# Designing a minibinder against a Bacteroidales ACT domain

This site posed a problem of mixed chemistry: a helical binder had to cover exposed nonpolar side chains on the target's strands while accommodating the charged and polar groups around them. The target was an ACT domain-containing protein from a Bacteroidales bacterium, and the minibinder had 83 residues.

Target sequence: MLHQISIFIENKPGTLHETLGIIKQENLQIVASSISDTAEYGIYRVITQDPQAAYEALKKHSLTMIMSEVLAISLVNVVGTAADTISLFTQEGLNIEYLYSFMWHQNGILIMRTNDQDKAMEIVRKHQLHCLESADLKF

Starting binder: EDLEELIDDLAEAMKEEVEEGDKKDPEEAWEKFVKKQGITDERLKKILYPFFIAMFENFDDEEDIEKALGFLGRILRRYFENN

Modelled complex:
């Protein structure tokens, strides 16, 4: 699994820009990110190469954040669609809390958070899916 | 001040439900929380739900929990003051 940082951002002018400015100030390299919004706030989710170092660097600022484990599934050589891959987890009764995707070295990567990450890893092994680790995210 | 008490009570109730809830069934914990608190406002549910789910992801650190609940408190104050 990878570690993801989730940053809580108020939906008012300049808050995302300020957050991105802090990331730039700390010289953090973002591999992938996603934002989800409500009318009142957003959650900015980021993947970095060294999540613990990124977390410690960001903690020095007035940011509200958590660090979470997420599945990173490579879609290289997978028969079918991302939807077929996602179905492997939902068919076994997992609730997918969120997902997003990105390209890494020309491979599609699916980021997934479920209600039971241990069971999700069992499904990965059962179906011989390729799961990325932090060492795989070298620039 | 009545608003501040409402916000604090709601935040504490959310923290308690996340701590007591089955980590493998956060949706059940959410439904239980909503029922216990008597929340019928769909707009308020849309504010609370993503935050509630995020709290299940990683809250072993009390400092992070307190920061997150402080953030929620600010969002709720703005919501109730504007509505």
């Amino acid at each position: 699994m990878l570690h993801q940082i989730s940053i809580f951002i108020e939906n008012k002018p300049g808050t995302l820009h300020e957050t991105l400015g802090i990331i730039k100030q700390e010289n953090l390299q973002i591999v992938a990110s996603s934002i989800s919004d409500t009318a009142e706030y957003g959650i900015y989710r980021v993947i970095t190469q060294d999540p613990q170092a990124a977390y410690e660097a960001l903690k020095k600022h007035s940011l509200t954040m958590i660090m979470s484990e997420v599945l990173a599934i490579s879609l290289v050589n997978v028969v079918g669609t991302a939807a077929d891959t996602i179905s492997l987890f939902t068919q076994e009764g997992l609730n997918i809390e969120y997902l997003y995707s990105f390209m890494w070295h020309q491979n599609g990567i699916l980021i997934m958070r479920t209600n039971d990450q241990d069971k999700a890893m069992e499904i990965v092994r059962k179906h011989q899916l390729h799961c990325l680790e932090s060492a795989d995210l070298k620039f | 001040e009545d608003l501040e008490e409402l916000i604090d009570d709601l935040a504490e109730a959310m923290k308690e439900e996340v701590e007591e809830g089955d980590k493998k069934d956060p949706e059940e914990a959410w439904e239980k929380f909503v029922k216990k608190q008597g929340i019928t406002d769909e707009r308020l549910k849309k504010i609370l739900y993503p935050f509630f789910i995020a709290m299940f992801e990683n809250f072993d650190d009390e400092e992070d929990i307190e920061k997150a609940l402080g953030f929620l408190g600010r969002i709720l104050r703005r919501y109730f003051e504007n509505n």

All structures, and every gain, loss or draw described here, were computational estimates rather than measurements. Each step was compared with the parent, the best design up to that point.

## Step 1: p.Glu57Arg and p.Lys67Leu

With p.Glu57Arg and p.Lys67Leu introduced, binding was predicted to weaken sharply, and the pair was dropped. Binder Glu57, in helix 3, had hydrogen-bonded to target Ser68 and Tyr98 and lain against target Arg113, while Lys67, in helix 4, only grazed the target. The variant had no reliable pose. Repulsion from Arg113 was plausible, but neither edit was tested alone.

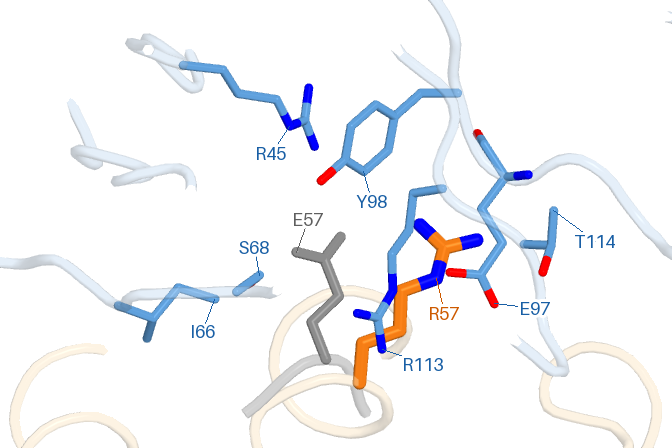
p.Glu57Arg overlaid on the earlier pose near target Ser68, Tyr98 and Arg113, with the old side chain gray, the new one orange and target residues blue. Dashes in these pictures mark polar contacts in a single prediction; some don't hold up in repeat predictions, and the text doesn't count them.

## Step 2: p.Arg74Tyr

The prediction flagged p.Arg74Tyr as probably far looser than the parent, which stayed. Binder Arg74, in helix 4, had formed a salt bridge with target Glu10. Tyrosine could not supply that positive charge, which may explain why no convincing complex emerged.

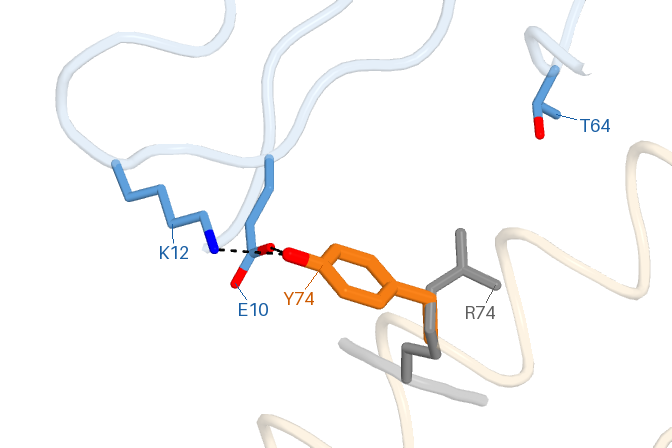
p.Arg74Tyr with target Glu10, Lys12 and Thr64.

## Step 3: p.Pro50Asn

The p.Pro50Asn variant was computed to bind less strongly than the parent and was set aside. Binder Pro50, in helix 3, had brushed target Thr38, Tyr41 and Ile43, and asparagine brushed only Thr38 and Tyr41. Binder Lys24 also lost its backbone hydrogen bond to target Asn115, hinting at a shift in seating.

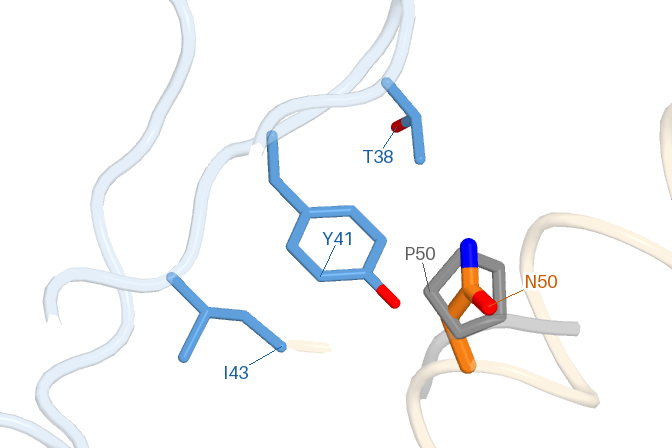
p.Pro50Asn with target Thr38, Tyr41 and Ile43.

## Step 4: p.Phe51Asp

In the model, p.Phe51Asp appeared to impair binding severely, and it was discarded. Binder Phe51, in helix 3, had rested on target Phe8 and made a backbone hydrogen bond to target Tyr41. The variant could not be placed with confidence, probably because a carboxylate is costly to bury against an aromatic surface.

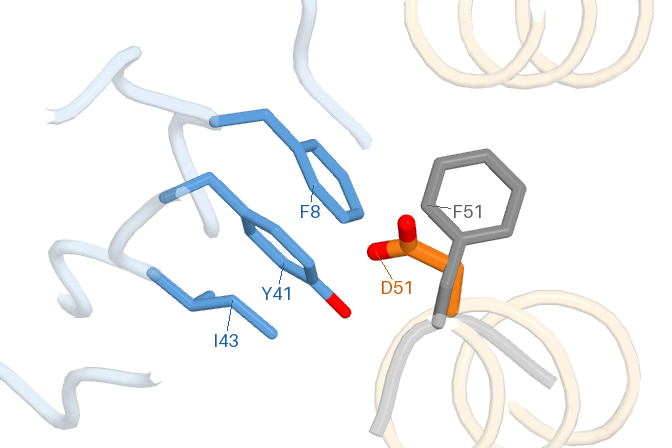
p.Phe51Asp overlaid on the earlier pose, with target Phe8, Tyr41 and Ile43.

## Step 5: p.Pro26Asp

With p.Pro26Asp in place, binding was expected to stay about the same, so the parent was retained. Aspartate at this helix 2 position kept proline's contact with target Asn115. It also brought a like charge near target Glu97, apparently at little net cost.

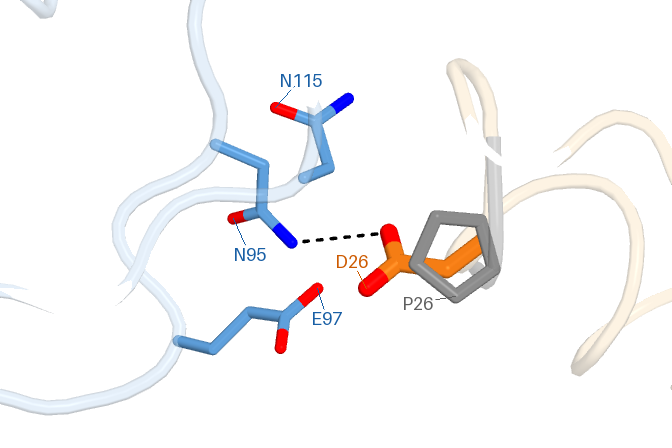
p.Pro26Asp with target Asn95, Glu97 and Asn115.

## Step 6: p.Pro50Gln

Modelling marked p.Pro50Gln as probably looser than the parent, and it was not kept. Glutamine packed against target Tyr41 and Ile43, which proline had only skimmed, but the binder lost the Lys24 hydrogen bond to target Asn115 and the Ile53 contact with target Glu97. Both amide substitutions suggested that proline's compact, rigid ring suited this position.

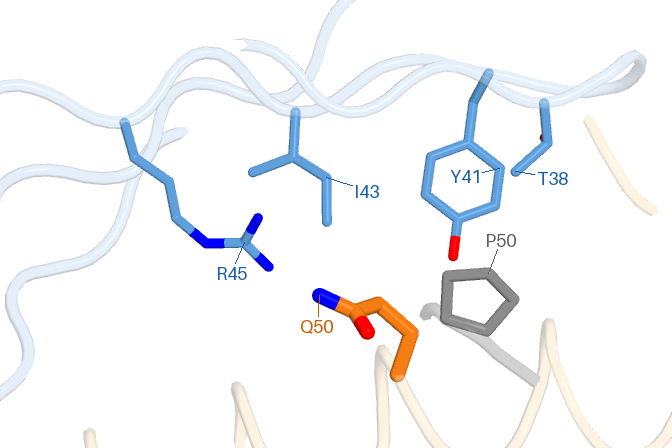
p.Pro50Gln with target Thr38, Tyr41, Ile43 and Arg45.

## Step 7: p.Lys67Arg and p.Ala68Leu

The variant carrying p.Lys67Arg and p.Ala68Leu was predicted to bind more strongly and became the parent. Both helix 4 positions had made only glancing contact. Binder Arg67 now met target Ser62 and hydrogen-bonded to the backbone of target Leu63, while Leu68 covered target Phe8, Thr64 and Ile66.

Binder Tyr49 gained a hydrogen bond to target Glu97, and Glu57 a salt bridge with target Arg113, though Lys24 and Pro26 lost their contacts. The longer side chains probably filled unused space, but the credit belonged to the pair.

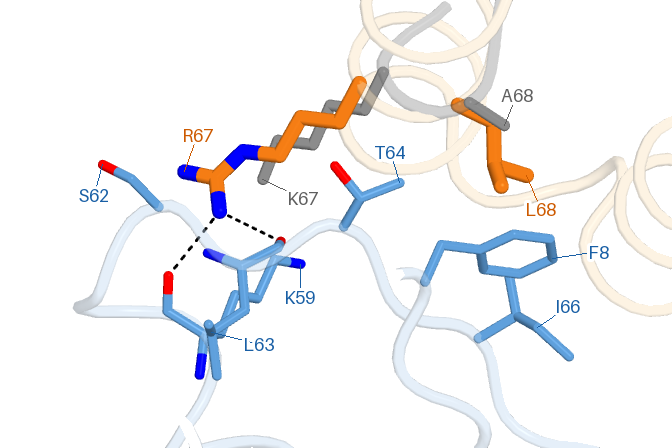
p.Lys67Arg and p.Ala68Leu with target Phe8, Ser62, Leu63, Thr64 and Ile66.

## Step 8: p.Glu27Arg

The p.Glu27Arg edit appeared to improve predicted binding and was carried forward. Binder Glu27, in helix 2, had sat near the like-charged target Glu97. Arginine formed a salt bridge with it and lay against target Asn95, and binder Lys24 and Pro26 touched the target again. Turning repulsion into attraction seemingly outweighed losing the Glu57 salt bridge and Arg67 hydrogen bond.

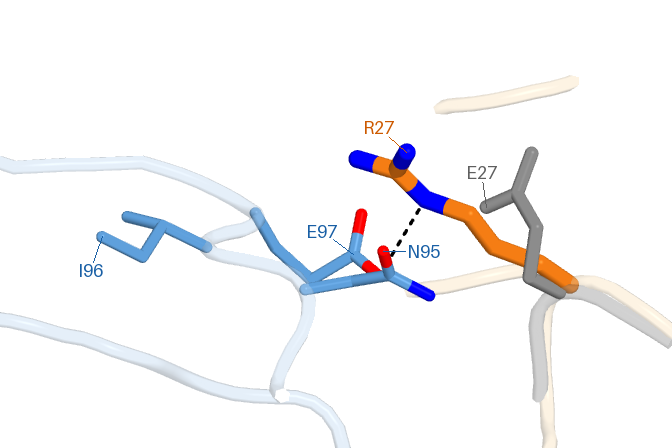
p.Glu27Arg with target Asn95, Ile96 and Glu97, the old binder overlaid on the new pose.

## Step 9: p.Asp25Thr and p.Glu57Ile

Once p.Asp25Thr and p.Glu57Ile were introduced, computed binding weakened, and neither was kept. Binder loop residue Asp25 had no lasting contact; threonine reached target Asp116, but neighbouring Lys24 and Pro26 came away. Binder Ile57 touched target Ser68 and Arg113 without glutamate's hydrogen bonds to Ser68 and Tyr98. This step alone could not apportion the loss.

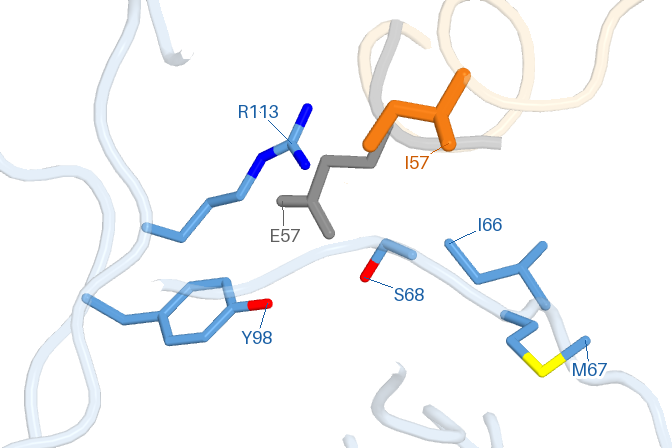
p.Glu57Ile with target Ile66, Ser68, Tyr98 and Arg113.

## Step 10: p.Ile75Val

The model rated p.Ile75Val probably indistinguishable from the parent, and isoleucine stayed. Either side chain at this helix 4 position rested on target Glu40 and Tyr41, so the extra carbon seemed dispensable.

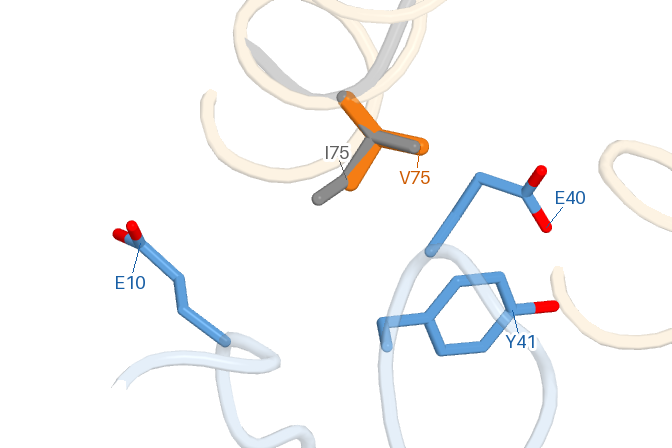
p.Ile75Val with target Glu10, Glu40 and Tyr41.

## Step 11: p.Asn58Ala

The p.Asn58Ala variant was expected to bind more strongly than the parent and replaced it. Position 58, in the loop after helix 3, touched target Ile66 before and after, and binder Glu57 now reached Ile66 too. A methyl group probably suited that nonpolar surface better than an amide that had to shed water.

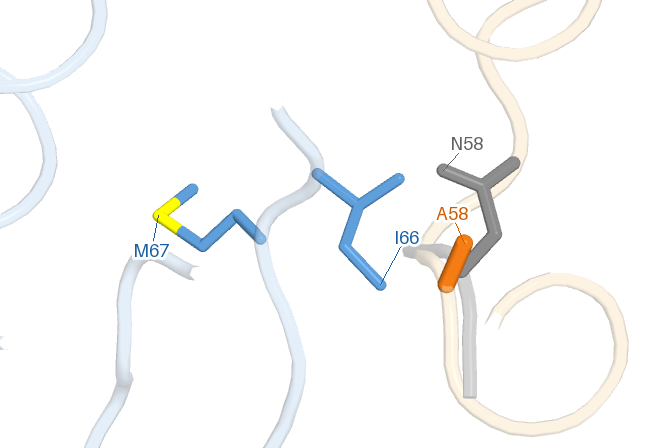
p.Asn58Ala with target Ile66 and Met67.

## Step 12: p.Ile47Val

Computationally, p.Ile47Val appeared to impair binding, so it was left out. Valine in helix 3 preserved isoleucine's packing against target Glu40 and its backbone hydrogen bond to target Tyr41. Binder Pro50, however, slipped off Tyr41. The larger side chain may have supported local packing, though the contacts explained little.

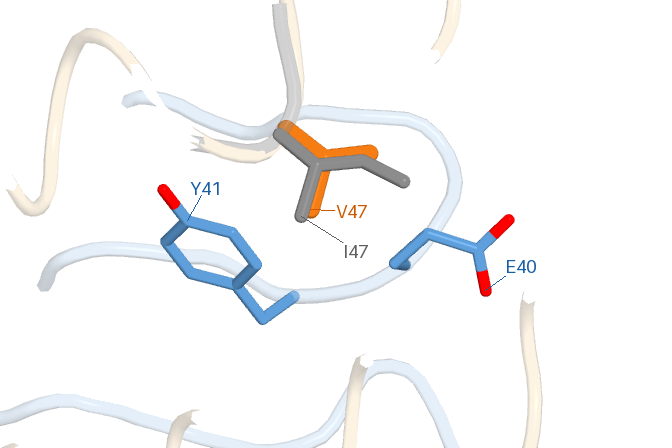
p.Ile47Val with target Glu40 and Tyr41.

## Step 13: p.Ile53Asp and p.Glu57Ile

With p.Ile53Asp and p.Glu57Ile together, binding was predicted to weaken, and the parent stood. Binder Ile53, in helix 3, had leaned on target Glu97, whereas aspartate merely grazed target Arg113. Binder Ile57 again lacked the hydrogen bonds to target Ser68 and Tyr98, and Lys24 and Pro26 disengaged. The aspartate's own effect remained unresolved.

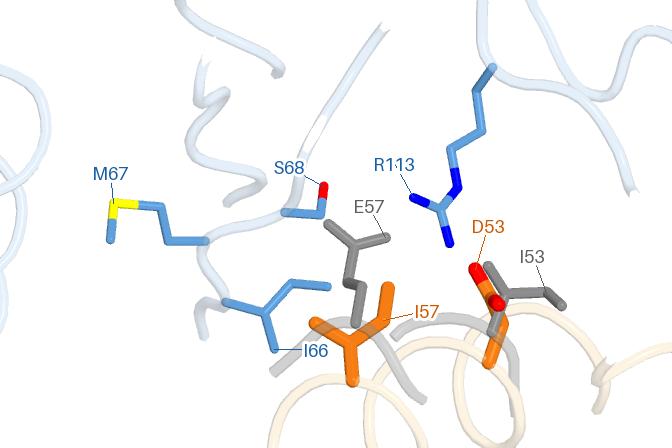
p.Ile53Asp and p.Glu57Ile with target Ile66, Ser68 and Arg113, the old binder overlaid on the new pose.

## Step 14: p.Glu57Ile

Alone, p.Glu57Ile was flagged as probably looser than the parent in the prediction, and glutamate stayed. Isoleucine still touched target Ile66 and Ser68, but gave up the hydrogen bonds and the packing against target Tyr98 and Arg113. Binder Lys24 and Pro26 came away once more. This edit could thus account for the losses in steps 9 and 13, suggesting that the pocket needed a hydrogen-bond acceptor.

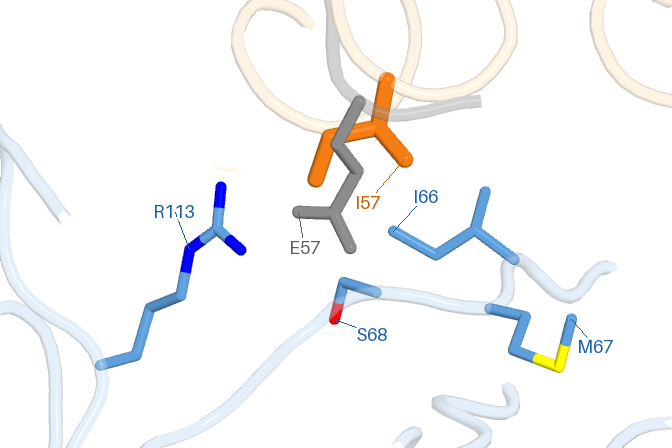
p.Glu57Ile with target Ile66, Ser68 and Arg113, the old binder overlaid on the new pose.

## Step 15: p.Asp64Arg

The p.Asp64Arg variant was modelled as binding less strongly than the parent and was dropped. Binder Asp64, in helix 4, had hydrogen-bonded to target Tyr55 and paired with target Lys59. Arginine kept the Tyr55 bond and reached target Ile66, but forfeited the salt bridge. Binder Phe59 also lost contact with target His3 and Met67, including a backbone hydrogen bond to Met67. Both charge and bulk may have contributed.

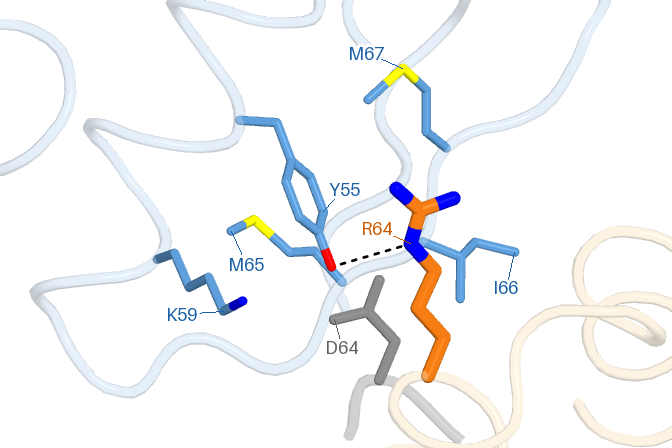
p.Asp64Arg with target Tyr55, Lys59, Ile66 and Met67.

## Step 16: p.Asp25Thr

By itself, p.Asp25Thr appeared to have no effect on predicted binding and was not adopted. Neither side chain in this binder loop held a steady target contact, further implicating p.Glu57Ile in step 9.

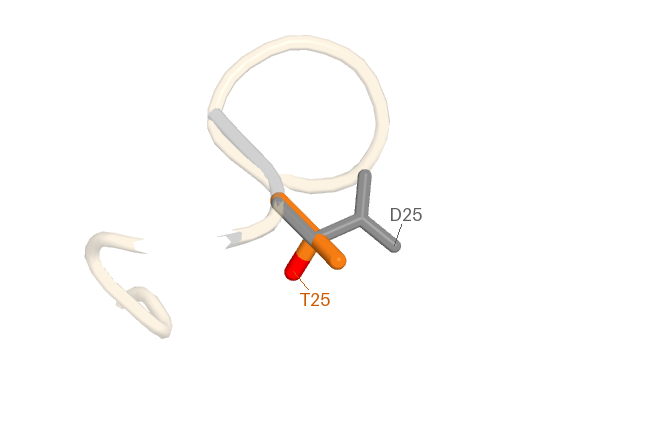
p.Asp25Thr, with no target residue near enough to be drawn.

## The resulting design

The best design came from step 11 and carried p.Glu27Arg, p.Asn58Ala, p.Lys67Arg and p.Ala68Leu. It was predicted to bind far better than the start, with a confidently modelled interface.

Final binder: EDLEELIDDLAEAMKEEVEEGDKKDPREAWEKFVKKQGITDERLKKILYPFFIAMFEAFDDEEDIERLLGFLGRILRRYFENN

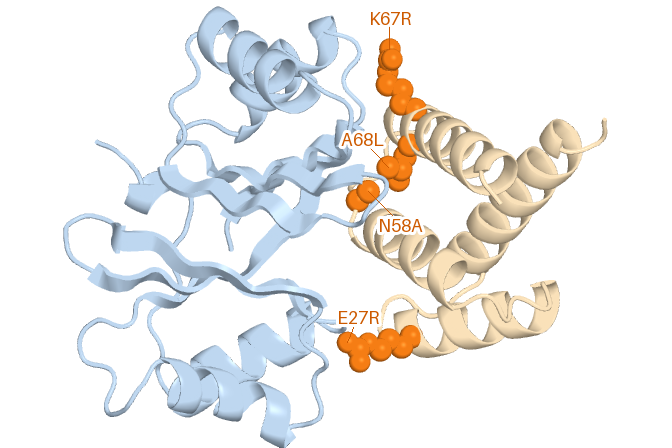
The whole final complex, with the target pale blue, the binder pale orange and side chains differing from the start as orange spheres.

## What this target wants

The predictions favored a nonpolar centre over target Phe8, Tyr41 and Ile66, supplied by binder Phe51, Ala54, Ala58, Leu68 and Phe71, although Leu68 was tested only alongside Arg67. They preferred binder Pro50 to either amide and Ile47 to valine, while tolerating valine at 75, threonine at 25 and aspartate at 26.

Around that centre, they favored matched polar groups: binder Arg27 opposite target Glu97, Arg74 opposite target Glu10, Asp64 beside target Tyr55 and Lys59, and Glu57 hydrogen-bonding to target Ser68 and Tyr98. They disfavored burying an acid at binder position 51, making 57 nonpolar, removing the charge at 74 or reversing it at 64.